# Fitting a nanobody to a DUF1330 protein

How can a binder cover exposed hydrocarbon without burying the charges beside it unpaired? That is the problem posed by this site on a DUF1330 domain-containing protein from Salinibacterium, where helices and strands present leucine, isoleucine and methionine among arginines and acidic residues.

Target sequence: MIISCCVLFWAHPGLEADLSRYIDTVVDLEIEHGATVRYRGLTDATDDQPLEVHILEFPNEDMLSNFMGDERRVTMDPERQRVIAKIEIMQLTRQPVPAPRAPELPEPELPESELTR

Starting nanobody: QVQLVESGGALVQPGGSLRLSCAASGFSNGLYDDRWYRQAPGKEREWVAGIEALTGTTSYEDSVEGRFTISRDDARNTVYLQMNSLKPEDTAVYYCTKTKVRFNNGPPEKYWGQGTQVTVSS

Predicted structure:
């Protein structure tokens, strides 16, 4: 079963660039474990907003668990604690998006020369 | 065999400190939320503190916040509860639990230790 998540990251004040560098490393490791990062957004972090917003997927629970247990990720925990003020994770279920409707166009008129035949 | 074993409970004077340990063995690979509960004589079991596996977020019951700290040592497969500024009302049997993080509609998987007695008295 595909695991889909929205992840919100808040940085400690003044450590926004450090947070994004830490996240670069984590994303590389997530992808190594089979994750797909569907979206990675950066905010202006005003009004207590998170700095980064991610939509990501793991193919199954085992691959997510393997990432969480990877010693490289565990070794980065001191840097994680230094730069991240808060993390929130929401599990997602895919909601279909309706297809756009094509505009109606008038039929082109046939040229007079095509009608004599 | 899945097993959780608490230790560190003792008799202590008010204002004292204790560190409880919860050693885990036999757990399958997976993500587990860790929680401490306590039960005083004649009362219902109540939640005390927890760590969410996915975020590492800690949380505490209001009466212990600021005094108790839950932590985890993955290398030792052990969860701790550091209890400072202990009060007589903290007297209880303390239990650790692990709850498997679920991404489907499977049945709940929650495991309990046998408990360790904490007594705070003069």
């Amino acid at each position: 079963m595909i695991i889909s998540c929205c992840v919100l990251f808040w940085a400690h004040p003044g450590l926004e660039a450090d947070l994004s560098r830490y996240i670069d490393t984590v994303v590389d490791l997530e992808i190594e474990h089979g994750a797909t990062v569907r979206y990675r957004g950066l905010t202006d972090a005003t009004d207590d907003q998170p700095l980064e917003v991610h939509i990501l997927e793991f193919p199954n629970e085992d691959m997510l668990s393997n990432f969480m247990g990877d010693e490289r990720r565990v070794t980065m925990d001191p840097e994680r604690q230094r730069v991240i003020a808060k993390i929130e994770i929401m599990q997602l279920t895919r909601q279909p998006v309706p297809a756009p409707r094509a505009p109606e166009l008038p039929e082109p008129e046939l040229p007079e020369s095509e009608l004599t035949r | 065999q899945v097993q959780l074993v608490e230790s560190g409970g003792a008799l202590v004077q008010p204002g004292g400190s204790l560190r409880l340990s919860c050693a885990a063995s036999g757990f399958s690979n997976g993500l587990y939320d860790d929680r401490w509960y306590r039960q005083a004589p004649g009362k219902e079991r109540e939640w005390v503190a927890g760590i969410e596996a996915l975020t590492g977020t800690t949380s505490y019951e209001d009466s212990v916040e600021g005094r108790f700290t839950i932590s985890r040592d993955d290398a030792r497969n052990t969860v701790y509860l550091q209890m400072n500024s202990l009060k007589p009302e903290d007297t209880a049997v303390y239990y650790c639990t692990k709850t498997k993080v679920r991404f489907n509609n499977g049945p709940p998987e929650k495991y309990w230790g046998q408990g360790t007695q904490v007594t705070v008295s003069s």

Every verdict on binding, like every structure here, is computed rather than measured. Numbering is sequential along each chain and follows no antibody scheme. Each variant is made by editing the incumbent, the best binder so far, and is compared with it.

## The CDR1 and CDR3 loops

Problem: Binder S28, in CDR1, has no steady contact with the target. What does S to N at position 28 do?

Solution: The variant ranks about the same and is not kept. N28 also stays clear of the target, which probably explains the tie.

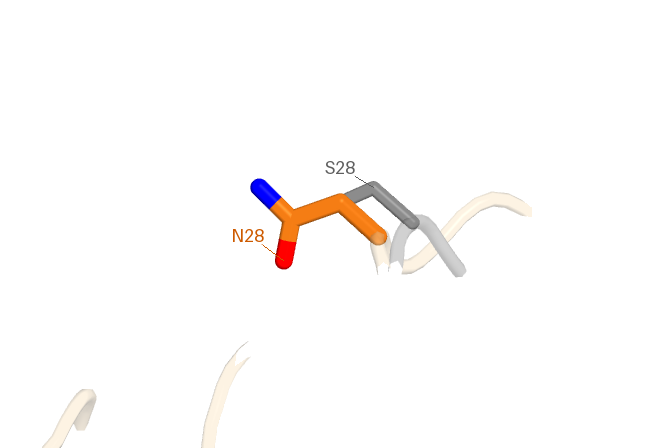
S to N at position 28, old side chain gray and new one orange; target residues, blue when shown, are too distant to draw. The close-ups each come from a single predicted structure, whose polar contacts are dashed; some don't hold up in repeat predictions, and the text doesn't count them.

Problem: Binder N104, in CDR3, rests against target M1. What follows from N to P at position 104?

Solution: The modelled interaction gets weaker, and N104 stays. The binder cannot be placed reliably, so contacts offer no explanation.

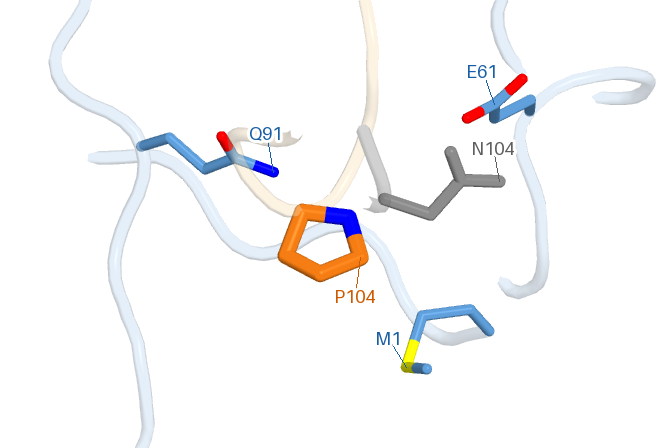
N to P at position 104, with target M1, E61 and Q91.

Problem: Binder F103 sits among target I3, E61, L64 and Q91. How does K fare in the edit F to K at position 103?

Solution: The variant is a far poorer predicted binder, with no dependable pose. Lysine could in principle pair with target E61, but that apparently cannot replace a ring lying between helix and strands.

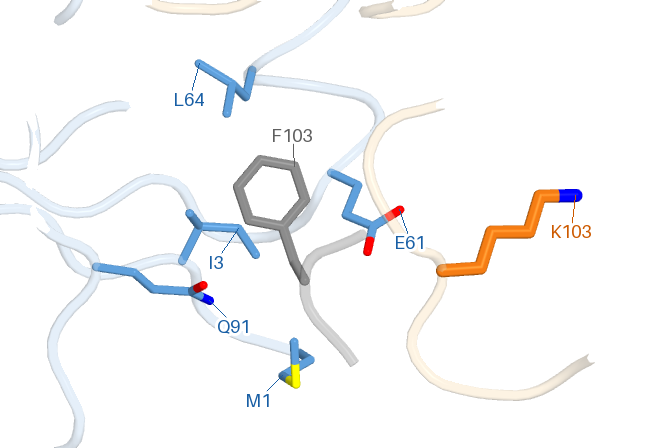
F to K at position 103, laid onto the earlier pose, with target I3, E61, L64 and Q91.

Problem: Binder N105 makes no lasting target contact. Does N to S at position 105 matter?

Solution: The ranking hardly moves, and the incumbent stands. S105 is likewise unengaged. Binder N104 loses its contact with target M1, suggesting that this contact is worth little.

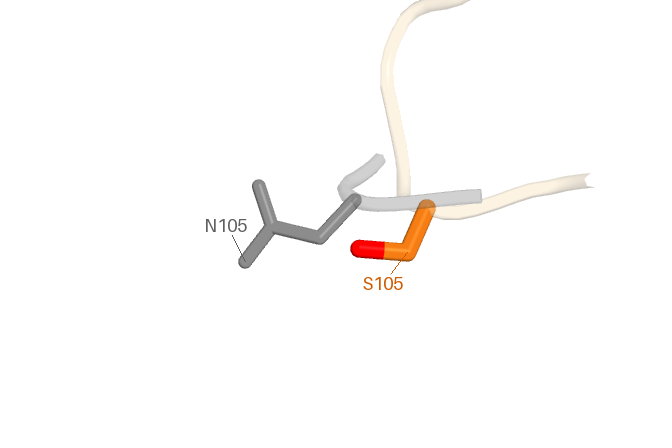
N to S at position 105, with no target residue near enough to draw.

Problem: The edit F to L at position 103 replaces the ring touching target I3, E61, L64 and Q91 with another hydrophobic group. What happens?

Solution: This variant ranks far lower, and its placement is uncertain. Hydrophobicity alone seems insufficient, perhaps because leucine lacks the ring's reach and flat face.

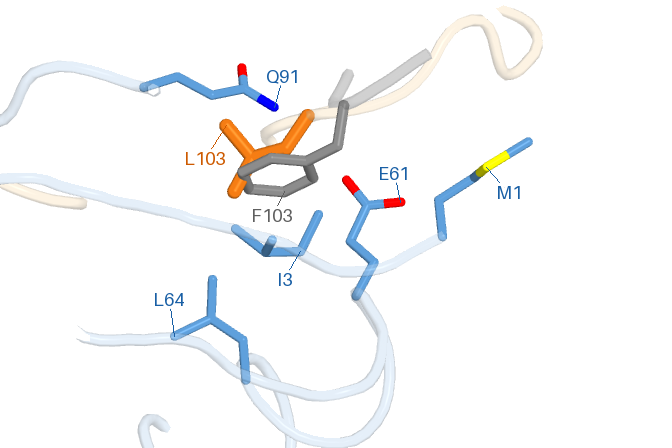
F to L at position 103, with target I3, E61, L64 and Q91.

Problem: Binder L31 lies against target L64 and M68, and binder F103 also touches that leucine. What comes of L to V at position 31 with F to V at position 103?

Solution: The pair is computed to be highly unfavorable, and no trustworthy pose emerges. Both side chains shrink and may leave gaps, though their separate costs are unknown.

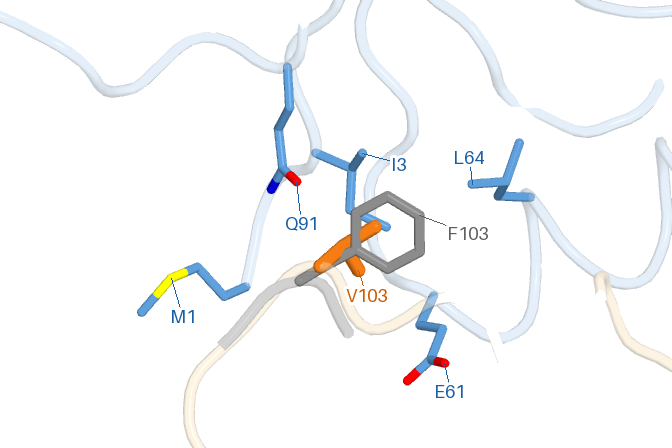
F to V at position 103, with target I3, E61, L64 and Q91.

Problem: Binder F103 touches polar target residues, E61 and Q91, as well as nonpolar ones. What about F to N at position 103?

Solution: The modelled interaction gets much weaker, without a settled pose. Charged, aliphatic and polar replacements have all lost, which points to a need for the large aromatic ring. F103 stays.

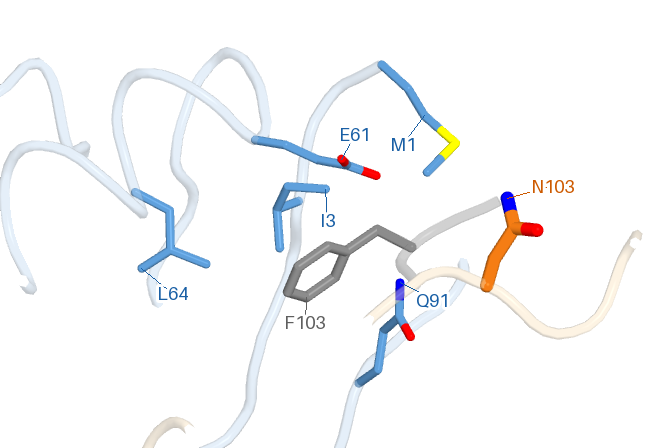
F to N at position 103, laid onto the earlier pose, with target I3, E61, L64 and Q91.

## CDR2 and the neighboring loops

Problem: Binder L54, in CDR2, only grazes target L64, M68 and I89. What does L to Y at position 54 bring?

Solution: It gives a much poorer predicted binder that cannot be positioned with confidence. Tyrosine may be too bulky or too polar for this nonpolar spot, and L54 remains.

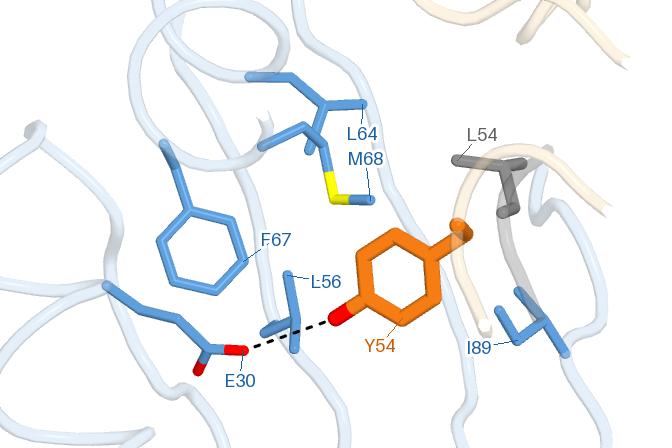
L to Y at position 54, with target L64, F67, M68 and I89.

Problem: Binder G56 brushes target R80, while binder N104 touches target M1. How do G to F at position 56 and N to P at position 104 fare together?

Solution: The variant ranks higher and becomes the incumbent, carrying both edits. F56 lies against target M68, R80 and I87, and P104 still meets target M1. Binder L54 now settles against target M68 and I89, and binder L31 reaches target S65. Since the proline alone was unfavorable, the added ring is the likelier cause.

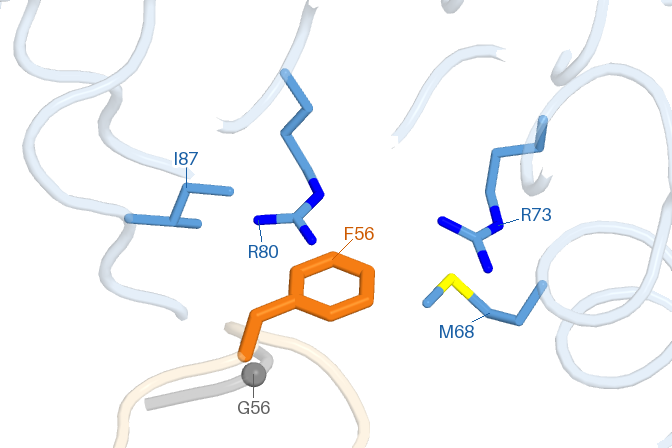
G to F at position 56, with target M68, R73, R80 and I87.

Problem: Binder S28 still has no steady partner. What does S to N at position 28 do in this incumbent?

Solution: This time the edit is computed to be favorable, and it is carried forward. N28 makes no steady contact, and binder L31 loses its packing against target M68, so the contacts do not explain the gain.

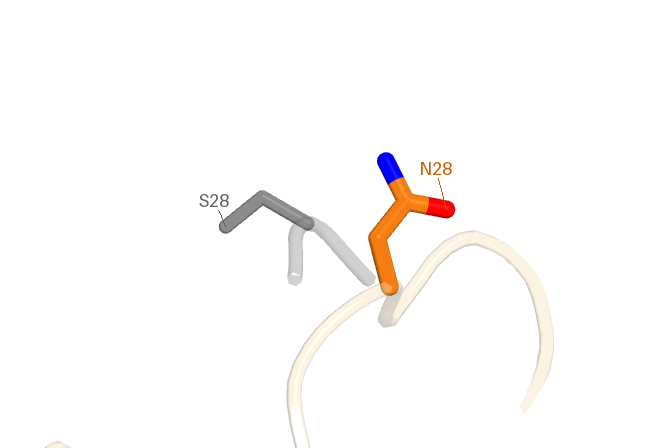
S to N at position 28, with the old binder laid onto the new pose and no target residue near enough to draw.

Problem: Binder N29 lightly touches target S65. What is the effect of N to S at position 29?

Solution: Predicted binding is essentially unchanged, so N29 stays. Binder S29 and G30 each form a backbone hydrogen bond with target S65, and binder L31 regains target M68. Such hydrogen bonds may merely replace bonds to water.

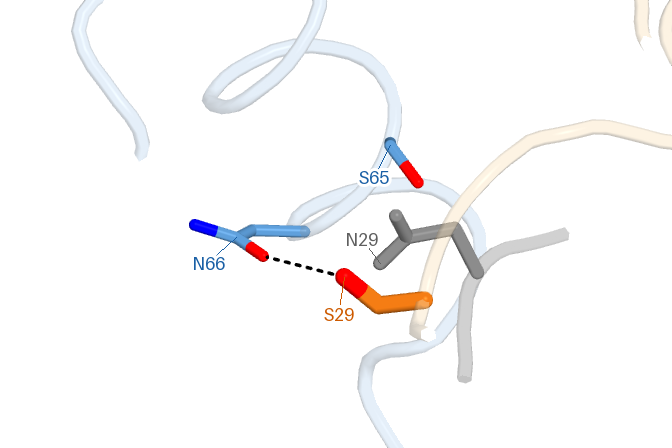
N to S at position 29, with target S65 and N66.

Problem: In the incumbent, binder F56 leans on target M68, R73 and R80. What happens with F to G at position 56?

Solution: The variant ranks far lower. G56 has no steady contact, binder L54 and T55 release target M68 and E88 respectively, and the salt bridge from binder framework residue D74 to target R73 disappears. Binder L31 recovers target M68 and binder T55 a backbone hydrogen bond to target R80, without compensating. This single edit isolates the value of the ring, which appears to support neighboring contacts too.

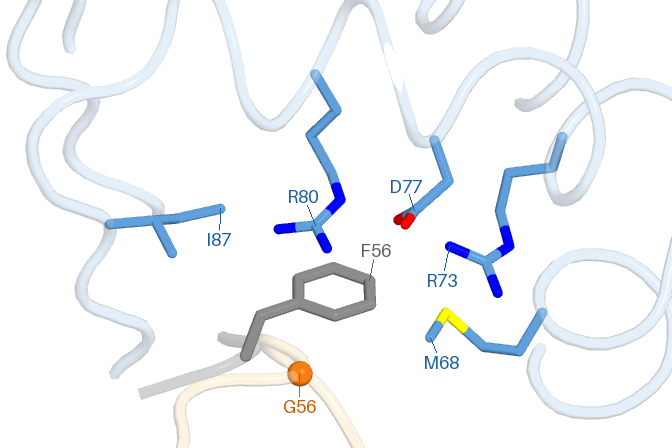
F to G at position 56, with target M68, R73 and R80.

## CDR1 and CDR2 along the target helices

Problem: Binder G30 skims target M68, and binder F56 touches target M68, R73 and R80. What results from G to R at position 30 with F to G at position 56?

Solution: The modelled interaction gets far weaker. R30 only grazes target S65 and M68, G56 is unengaged, and the binder loses its L54 packing and D74 salt bridge. Removing the ring probably suffices to explain this.

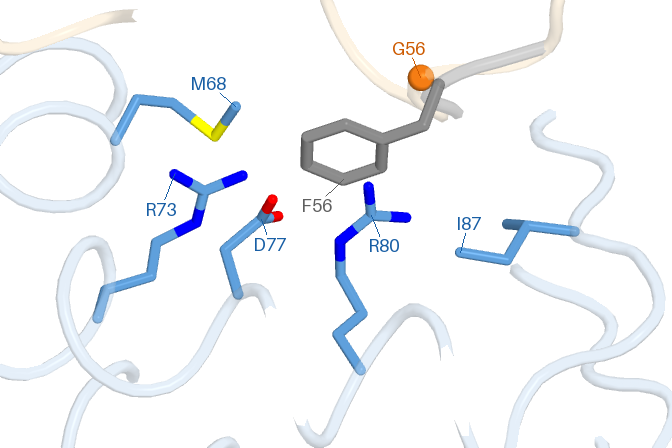
F to G at position 56, with target M68, R73, D77 and R80.

Problem: Binder G30 and F56 start from those same contacts. How about G to L at position 30 with F to D at position 56?

Solution: The combination is computed to be strongly unfavorable, and the incumbent holds. The pose shifts, L30 meets target M68, and D56 forms a salt bridge with target R80 but lies near target D77. Repulsion and the missing ring plausibly outweigh the new contacts.

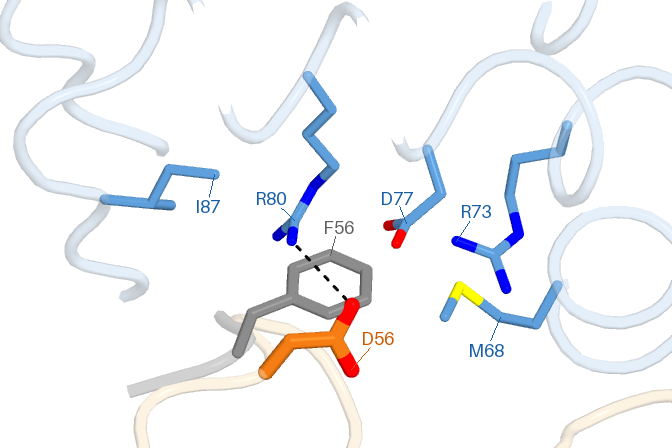
F to D at position 56, with target R73, D77 and R80.

Problem: Binder G30 makes only glancing contact with target M68. What does G to H at position 30 do?

Solution: It yields a far better predicted binder, the new incumbent. H30 makes a backbone hydrogen bond to target S65 and lies against target M68 and G69. Its flat ring probably covers helix surface left open by the target glycine's lack of a side chain.

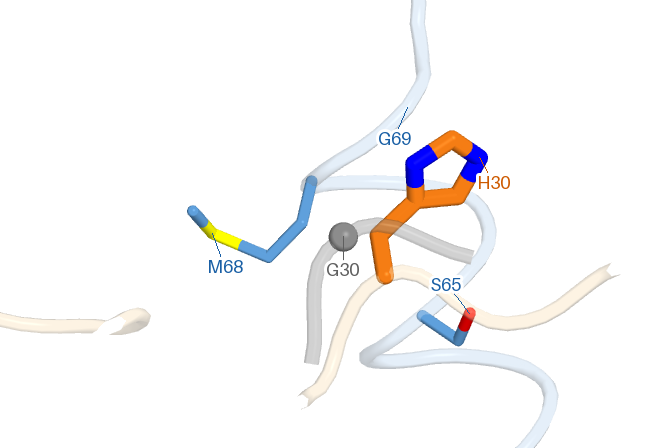
G to H at position 30, with target S65, M68 and G69.

Problem: Binder H30 engages target S65, M68 and G69, and binder L31 touches target E61, L64 and S65. What follows from H to W at position 30 with L to N at position 31?

Solution: The variant ranks much lower. W30 keeps the histidine's contacts, while N31 retains target L64 and S65 but loses E61. A polar amide may suit this patch poorly, although tryptophan's bulk could also contribute.

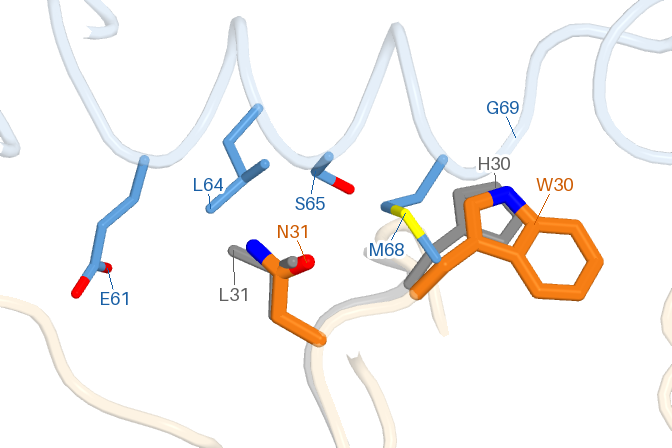
H to W at position 30 and L to N at position 31, with target E61, L64, S65, M68 and G69.

Problem: Binder N29 brushes target S65, and binder F56 now rests on target R80. How do N to S at position 29 and F to G at position 56 fare?

Solution: The modelled interaction gets weaker. S29 hydrogen-bonds to target S65, but G56 has no steady partner, and the binder's L54, T55 and D74 lose contacts with target I89, E88 and R73 respectively. The earlier single edits suggest that the lost ring is responsible.

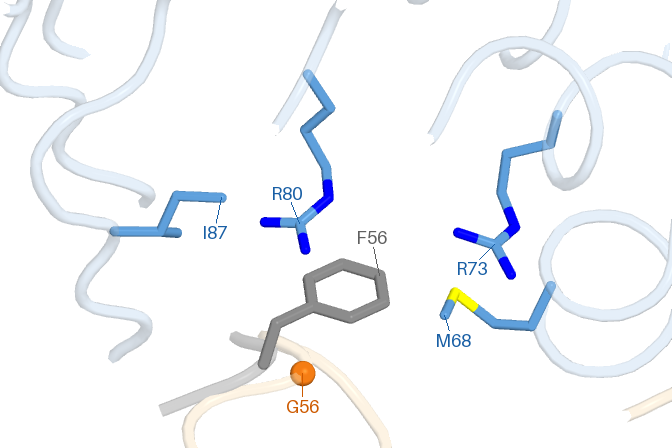
F to G at position 56, with target M68, R73, R80 and I87.

Problem: Binder T55 lies along target I87, E88 and I89, with binder F56 on target R80. What comes of T to K at position 55 with F to I at position 56?

Solution: The result is a far poorer predicted binder. K55 forms a salt bridge with target E88, and I56 touches target M68 and R80, yet binder L54 loses its packing and binder D74 its salt bridge. Those losses may dominate, but neither edit can be blamed alone.

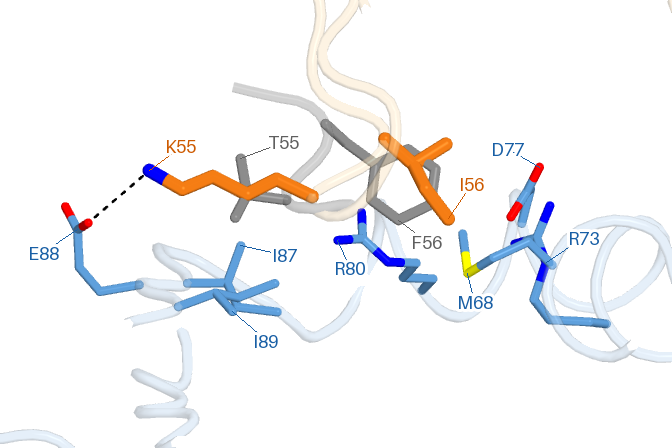
T to K at position 55 and F to I at position 56, with target M68, R80, I87, E88 and I89.

Problem: Binder N29 grazes target S65, and binder L31 contacts target E61, L64 and S65. What do N to L at position 29 and L to N at position 31 do?

Solution: Together they rank far lower and are not kept. L29 finds no steady partner, and N31 trades packing for a hydrogen bond to target S65. CDR2 gains backbone hydrogen bonds to target R73 and R80, but binder H30 loses its bond to target S65 and binder F56 leaves target R80. Both variants with N31 fare poorly, hinting that the leucine matters, though neither isolates it.

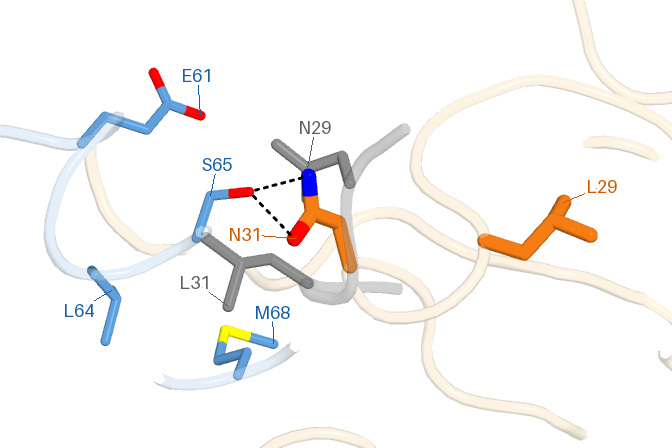
N to L at position 29 and L to N at position 31, with target E61, L64, S65 and M68.

## The whole interface

The best design ranks far higher than the start, and its interface is predicted with confidence. It carries S to N at position 28, G to H at position 30, G to F at position 56 and N to P at position 104.

Final nanobody: QVQLVESGGALVQPGGSLRLSCAASGFNNHLYDDRWYRQAPGKEREWVAGIEALTFTTSYEDSVEGRFTISRDDARNTVYLQMNSLKPEDTAVYYCTKTKVRFPNGPPEKYWGQGTQVTVSS

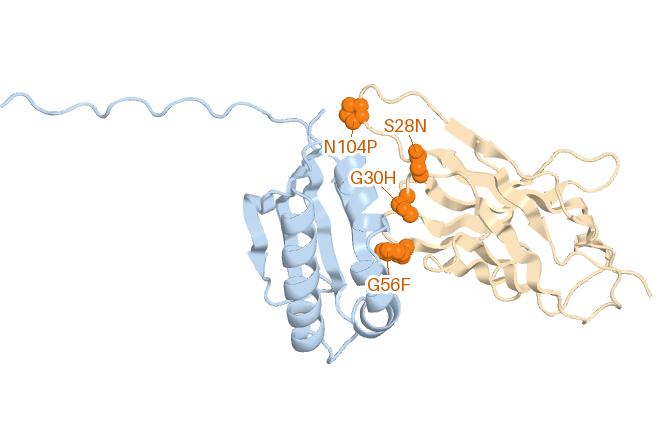
The final complex, target pale blue and binder pale orange, with side chains that differ from the start as orange spheres.

The predictions favor a ring in each binder loop: H30 against target M68 and G69, F56 against target R80, and F103 among target I3, E61, L64 and Q91. Between them, they favor keeping moderate-sized side chains that pack: binder L31 on target E61, L64 and S65, binder L54 on target M68 and I89, and binder T55 along the target strand from I87 to I89. Binder D74 and K100 form salt bridges with target R73 and E61 respectively, and binder R102 makes a backbone hydrogen bond to target Q91, though no edit tests these three.

The predictions argue against non-aromatic replacements at binder positions 56 and 103, tyrosine at 54 and, less certainly, asparagine at 31. In these variants, an added hydrogen bond or salt bridge does not make up for a lost ring.